Antibody variants against prephenate dehydrogenase from Alteromonadaceae

Target sequence: MDKTKLIEQIQENLKDIYHKAIDADTVIQQQQEQGKAKYTELFKDSLFKAKDRQFLPYVEELASDLVLLQESQDDEHFVTQLKVMVAKLEQIHGLLANFKQLTR

Starting antibody Fv, with heavy (HC) and light (LC) chains each numbered sequentially: VH: QVHLVQSGAEVKKPGASVKVSCKASGYTFTDYYMHWVRQAPGQRLEWMGWINPDSGAARYSQKFQDRVTITRDTSASTAYMELSSLRSEDTAVYYCALFNPVRIDLKNSIWGQGTMVTVSS VL: DIVMTQSPDSLAVSLGERATINCKSSQNLLNVIYGKNALAWYQQKPGQPPKLLFYWASKRASGVPDRFSGSGSGTDFTLTISSLQAEDVAVYYCHQYNGRSSTFGGGTKVEIK

Structure prediction before any mutation:
Amino acid sequence: MDKTKLIEQIQENLKDIYHKAIDADTVIQQQQEQGKAKYTELFKDSLFKAKDRQFLPYVEELASDLVLLQESQDDEHFVTQLKVMVAKLEQIHGLLANFKQLTR
Amino acid sequence: QVHLVQSGAEVKKPGASVKVSCKASGYTFTDYYMHWVRQAPGQRLEWMGWINPDSGAARYSQKFQDRVTITRDTSASTAYMELSSLRSEDTAVYYCALFNPVRIDLKNSIWGQGTMVTVSS
Amino acid sequence: DIVMTQSPDSLAVSLGERATINCKSSQNLLNVIYGKNALAWYQQKPGQPPKLLFYWASKRASGVPDRFSGSGSGTDFTLTISSLQAEDVAVYYCHQYNGRSSTFGGGTKVEIK
């Protein structure tokens, strides 16, 4: 298993969702200022410890998770953390795509 | 190759509004945020805000939030900055710019030529 | 908003001597997604738009001479000109772009002594 290559792939994915999250959060803030913030239901039942009405805190949680993954010395722990991170990444991509459709 | 061309100089009276345009060419307009920065004579650079041309979402600095509106026309590859309730201290050169954005990895910044806006009675 | 404080406001340096410009931010500029400090340096000559010198604190922009260097991390950053040339007379700005906004420092005017 090439841990360095996997970490690089996760890092690139994380940069992509970071920029999408900044854009989405700007739309959410704009809607909240107009008194029409209906998007917070999107964040229920997440795999994340974060509980927020914006996307960026969730992306920041993944960044912290990546630091821990990079520090893992044990292959079994690494694989376990990797599986959780992949599931979180899949979920946040889905949430961002759904949000973009709702706000088109 | 990448160019940002701004509308010409303007002279306005206090209380009026100004709308400066910034036409982009040489790249895909919707791929990069467009920023607006101003500079009064002899003064520091002041960031005013940005727009994502793809979504139309815009963010403003706290100083200008109540008076600035940034928009775009994607069919014309053009961004606009409108500043309302003009005062004499709004006399400045106004720039549109593509910064080295966090995602885009531009190795240089690209700036428009600047638009002088003069506010006088 | 993140406040950017530059020092000194102006600096007079003899040709060939070292010029040092400091920039301090009110918040840590480490971008946790990129693992890099979201700080840039610009050079501006009279009547011209700013020219990018460095981004990510120390990464050199295209065409910037080797005598320029950018360093620092967290809240404290430095632009250094190791051997000042006549064409380096300008105002220098630091610029933060961490997150959703950006802020310029107040500028440092560099002159020949």

All structures and binding effects described here are computed, and none has been measured.

Would the LC N31E/Y34V variant outcompete the starting design, our first baseline?

Prediction: No, plausibly it would lose badly. In the baseline's CDR-L1, N31 hydrogen-bonds to target Y18, while Y34 lies against target K15, Y18 and H19 and hydrogen-bonds to H19. The variant has no reliable modelled placement. Valine lacks tyrosine's reach and glutamate cannot donate a hydrogen bond as asparagine can, so either change could be responsible.

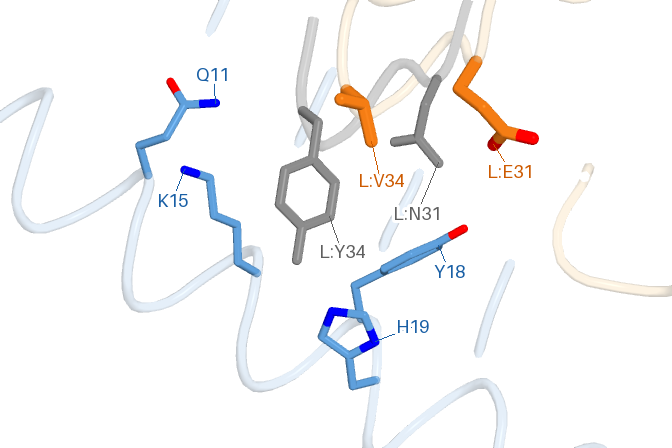
LC N31E/Y34V laid onto the baseline's pose near target K15, Y18 and H19, with old side chains gray, new ones orange and target residues blue. Throughout, dashed lines are the polar contacts of just the one model drawn; the text counts only contacts that most of the models share.

What's the likely effect of LC Y34F alone?

Prediction: Likely a large loss in binding. Phenylalanine keeps the ring, yet the antibody no longer settles convincingly on the target. Only the hydroxyl is missing, which suggests that its hydrogen bond to target H19 matters greatly.

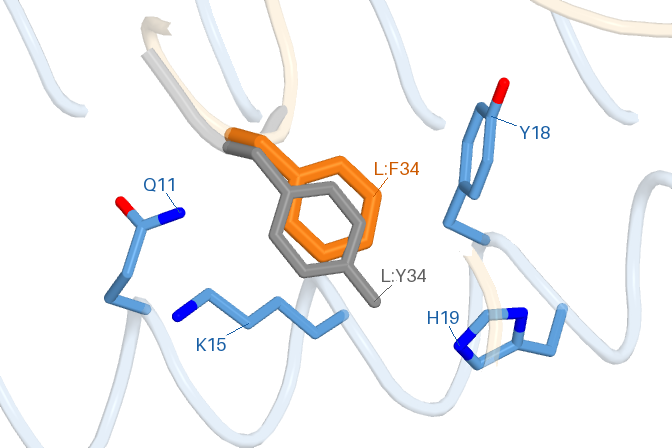
LC Y34F beside target Q11, K15, Y18 and H19.

Does HC R103H with LC I33T outperform the baseline?

Prediction: No, it underperforms severely. HC R103, in CDR-H3, rests on target H19 and hydrogen-bonds to it through the backbone. LC I33 covers target L14, K15 and Y18, with a backbone hydrogen bond to Q11. No dependable complex emerges for the variant. Polar threonine may suit that greasy patch poorly, but the histidine could also be at fault.

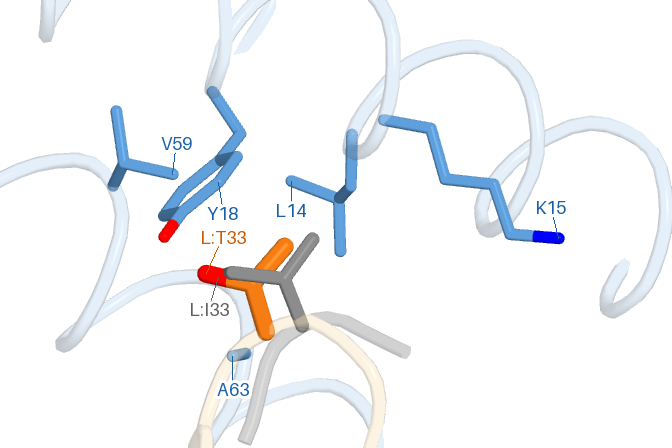
LC I33T beside target L14, K15 and Y18.

Would HC R103F with LC I33L tighten or loosen the grip?

Prediction: Loosen it considerably. The same contacts are at stake, and the binding geometry again becomes uncertain. Leucine stays hydrophobic but branches differently from isoleucine, while phenylalanine replaces a flexible, charged chain with a rigid ring. Their effects cannot be separated.

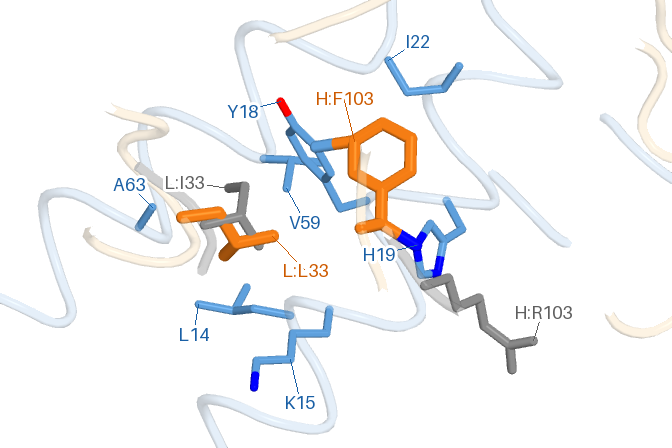
HC R103F and LC I33L with target L14, K15, Y18, H19 and I22.

What happens to binding when the antibody carries LC Y34L?

Prediction: Binding probably deteriorates sharply, and no clear docking position is found. Leucine offers neither the flat ring that lay along target K15, Y18 and H19 nor a hydroxyl for H19. Hydrophobicity alone appears insufficient here.

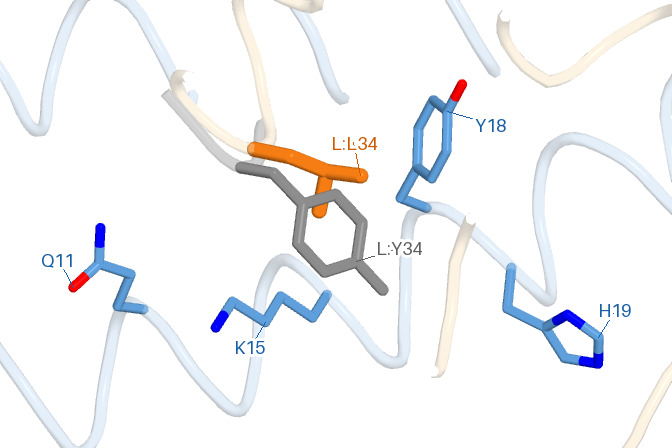
LC Y34L beside target K15, Y18 and H19.

Does HC A57H bind more tightly or more loosely than the baseline?

Prediction: Neither; it binds about as well. In CDR-H2, alanine touches target T26, whereas histidine hydrogen-bonds to target D23 and leans on V27. Elsewhere, HC D54 gains a salt bridge to target K100, and HC V102 a backbone hydrogen bond to target H19. Why these additions bring no benefit is unclear, and the baseline stands.

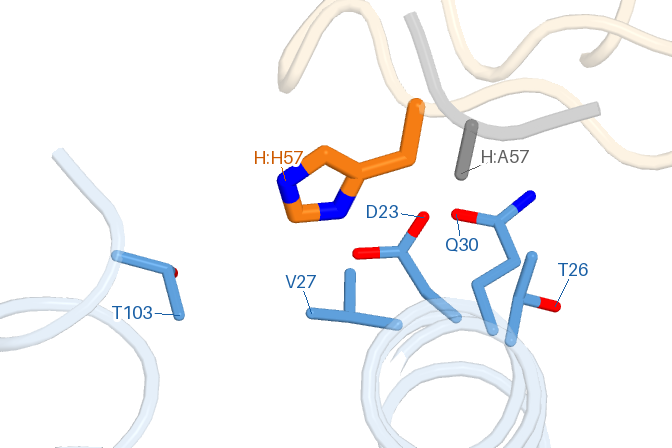
HC A57H beside target D23, T26 and V27.

Would HC D54E outcompete the baseline?

Prediction: Plausibly not; they look evenly matched. This CDR-H2 aspartate has no lasting target contact, and the longer glutamate only grazes target K100. The position seems too peripheral for the extra reach to count, and the change is not kept.

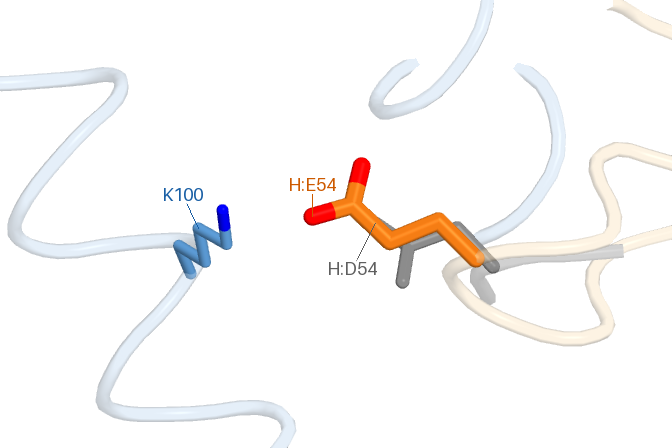
HC D54E near target K100.

What's the likely effect of HC R103L with LC N31V?

Prediction: Likely a steep loss in binding, with no trustworthy model of the complex. Valine cannot reproduce the side-chain hydrogen bonding of LC N31, whose partner is target Y18, and leucine shortens and neutralizes the HC residue resting on target H19. Either could contribute.

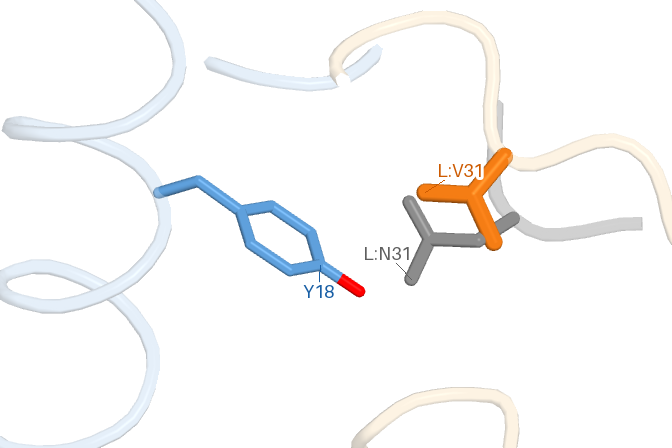
LC N31V beside target Y18.

Does HC Y33R outperform the baseline?

Prediction: Yes, it outperforms, and becomes the new baseline. The CDR-H1 tyrosine merely brushes target H19, I22 and D23. Arginine engages all three, hydrogen-bonding to H19 and its backbone, packing against I22 and forming a salt bridge with D23. A long chain with a positive tip seems well matched to this stretch of helix, even though HC A57 loses contact with target T26.

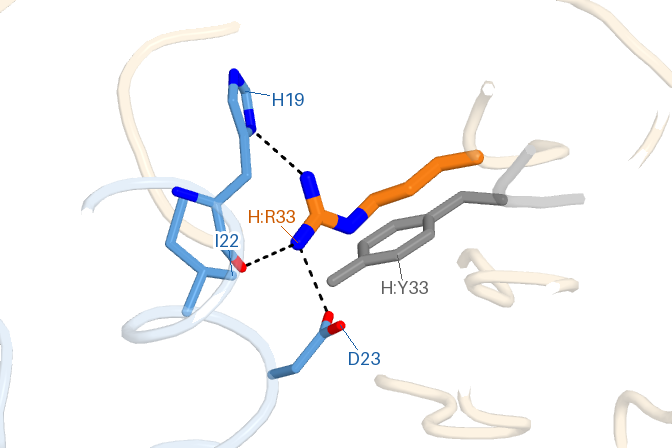
HC Y33R beside target H19, I22 and D23.

Would HC R103K with LC N31G tighten or loosen the grip?

Prediction: Loosen it greatly, leaving the antibody's position in doubt. Lysine preserves the charge of the HC arginine lying against target H19. Glycine removes the LC side chain that bonds to target Y18 and may make the loop floppier. That looks the harsher change, though neither is tested alone.

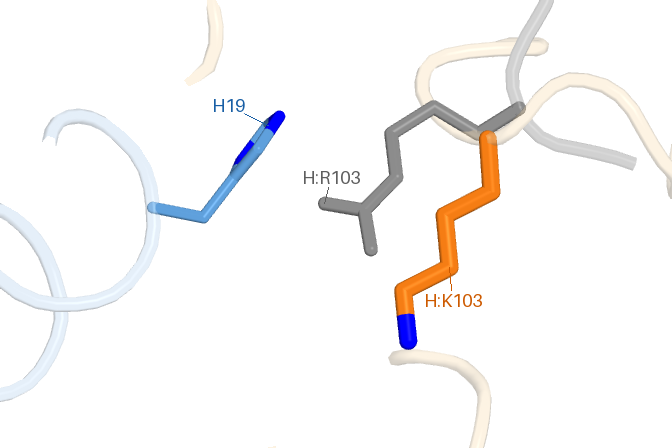
HC R103K beside target H19.

What happens to binding with HC A58Q and LC N31W?

Prediction: Binding probably deteriorates a great deal, and no credible arrangement on the target is found. HC A58, in CDR-H2, only skims target T26, while LC N31 supplies the hydrogen bond to target Y18. Tryptophan may be too bulky for that spot, although the glutamine's part is unknown.

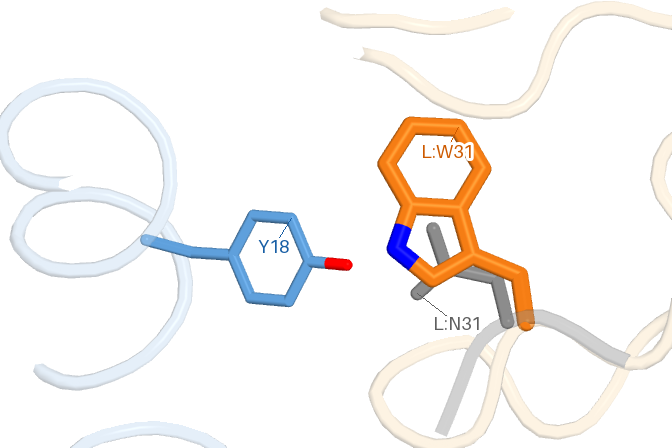
LC N31W beside target Y18.

Does LC I33V/G35Q bind more tightly or more loosely than the baseline?

Prediction: More tightly, so both changes carry forward. Valine keeps isoleucine's packing on target L14, K15 and Y18, gives up V59, and restores the backbone hydrogen bond to Q11 seen in the starting design. Glutamine just reaches target V67, where glycine had no steady partner, and neighbouring LC V32 now meets target A63. CDR-L1 may seat better overall, but neither change can take sole credit.

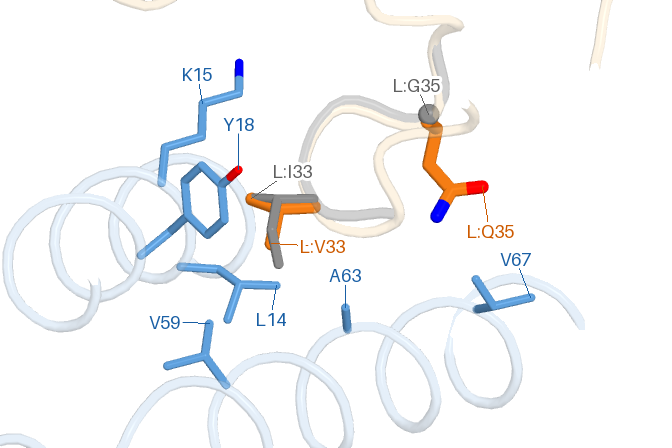
LC I33V/G35Q with target L14, K15, Y18, V59, A63 and V67.

Would HC A57I/I104D outcompete the baseline?

Prediction: Yes, plausibly it would, and it takes over as the baseline. Alanine at HC 57 now touches only target D23, whereas isoleucine spreads across D23, T26 and V27. HC 104, in CDR-H3, has no stable target contact with either side chain. The broader nonpolar packing is the visible explanation, but an indirect effect of the aspartate remains possible.

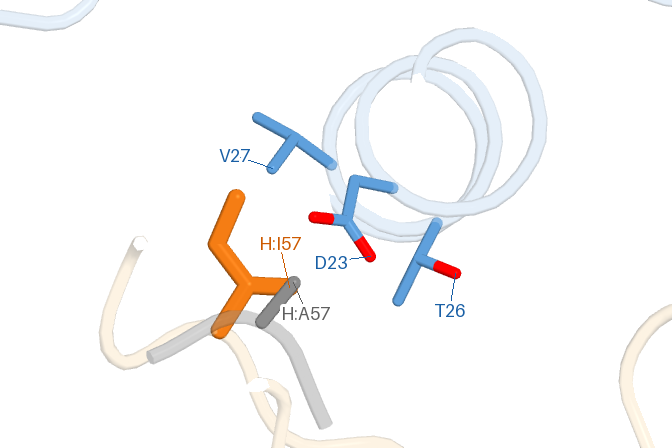
HC A57I beside target D23, T26 and V27.

What's the likely effect of HC R103Y with LC Y34F?

Prediction: Likely a loss in binding. HC R103 by now only glances off target D16, and tyrosine in its place rests on target H19. LC F34 still lies on target K15 and Y18 but cannot hydrogen-bond to H19. LC V33 also loses target K15, and LC R100 loses target L56. The missing hydroxyl is a reasonable suspect, given the earlier result for Y34F alone.

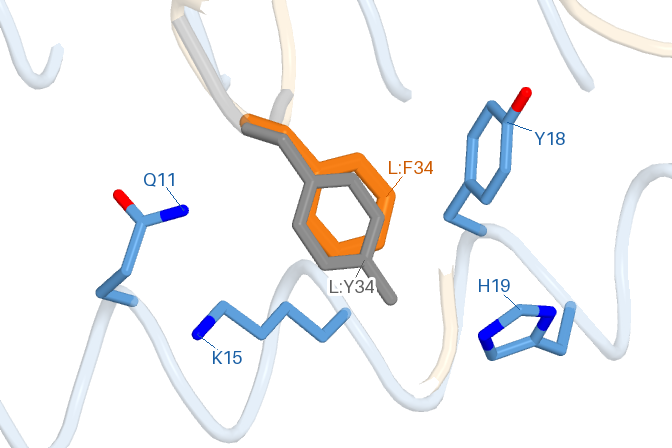
LC Y34F beside target K15, Y18 and H19.

Does LC Y34L outperform the current baseline?

Prediction: No, it underperforms by a wide margin. Leucine retains only target K15, losing tyrosine's packing on Y18 and hydrogen bond to H19. LC V32 also parts from target A63, and LC V33 from target K15, suggesting that the tyrosine helps seat the whole loop.

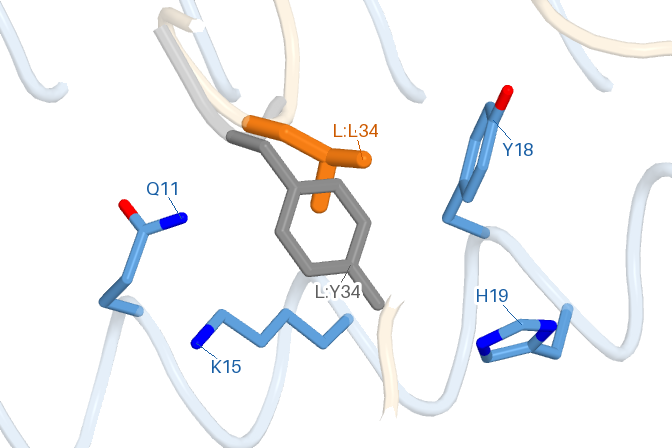
LC Y34L with target Q11, K15, Y18 and H19.

Which design comes out best overall?

Prediction: The one carrying HC Y33R/A57I/I104D and LC I33V/G35Q, which has a confidently modelled interface and is expected to bind far better than the starting design.

Its sequence: VH: QVHLVQSGAEVKKPGASVKVSCKASGYTFTDYRMHWVRQAPGQRLEWMGWINPDSGIARYSQKFQDRVTITRDTSASTAYMELSSLRSEDTAVYYCALFNPVRDDLKNSIWGQGTMVTVSS VL: DIVMTQSPDSLAVSLGERATINCKSSQNLLNVVYQKNALAWYQQKPGQPPKLLFYWASKRASGVPDRFSGSGSGTDFTLTISSLQAEDVAVYYCHQYNGRSSTFGGGTKVEIK

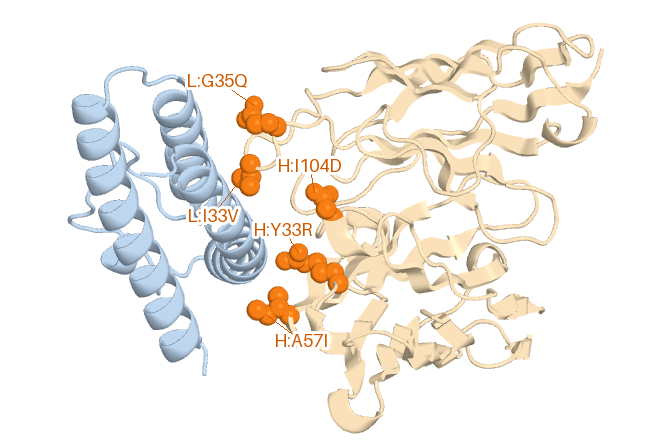
The final complex, with the target pale blue, the antibody pale orange and side chains that differ from the start as orange spheres.

What does this target want from a binder?

The predictions favor a mix of packing and well-placed polar groups along the target helix from Q11 to Q29. Around target Y18 and H19, they favor tyrosine at LC 34, for both ring and hydroxyl, and asparagine at LC 31. A compact hydrophobic valine at LC 33, introduced together with LC Q35, suits target L14, K15 and Y18.

Farther along, target D23 takes a salt bridge from arginine at HC 33 and hydrogen bonds from HC N52 and S55, while isoleucine at HC 57 covers target T26 and V27. Three unchanged residues add support: HC W50 packs against target I22, HC R59 hydrogen-bonds to target T26 and Q29, and LC R100 pairs with target D25.

The clearest thing to avoid is replacing LC Y34. Changes at LC N31 and HC R103 also always lower predicted binding, although each comes paired with another change. Extra contacts alone, as with HC A57H, do not guarantee a predicted gain.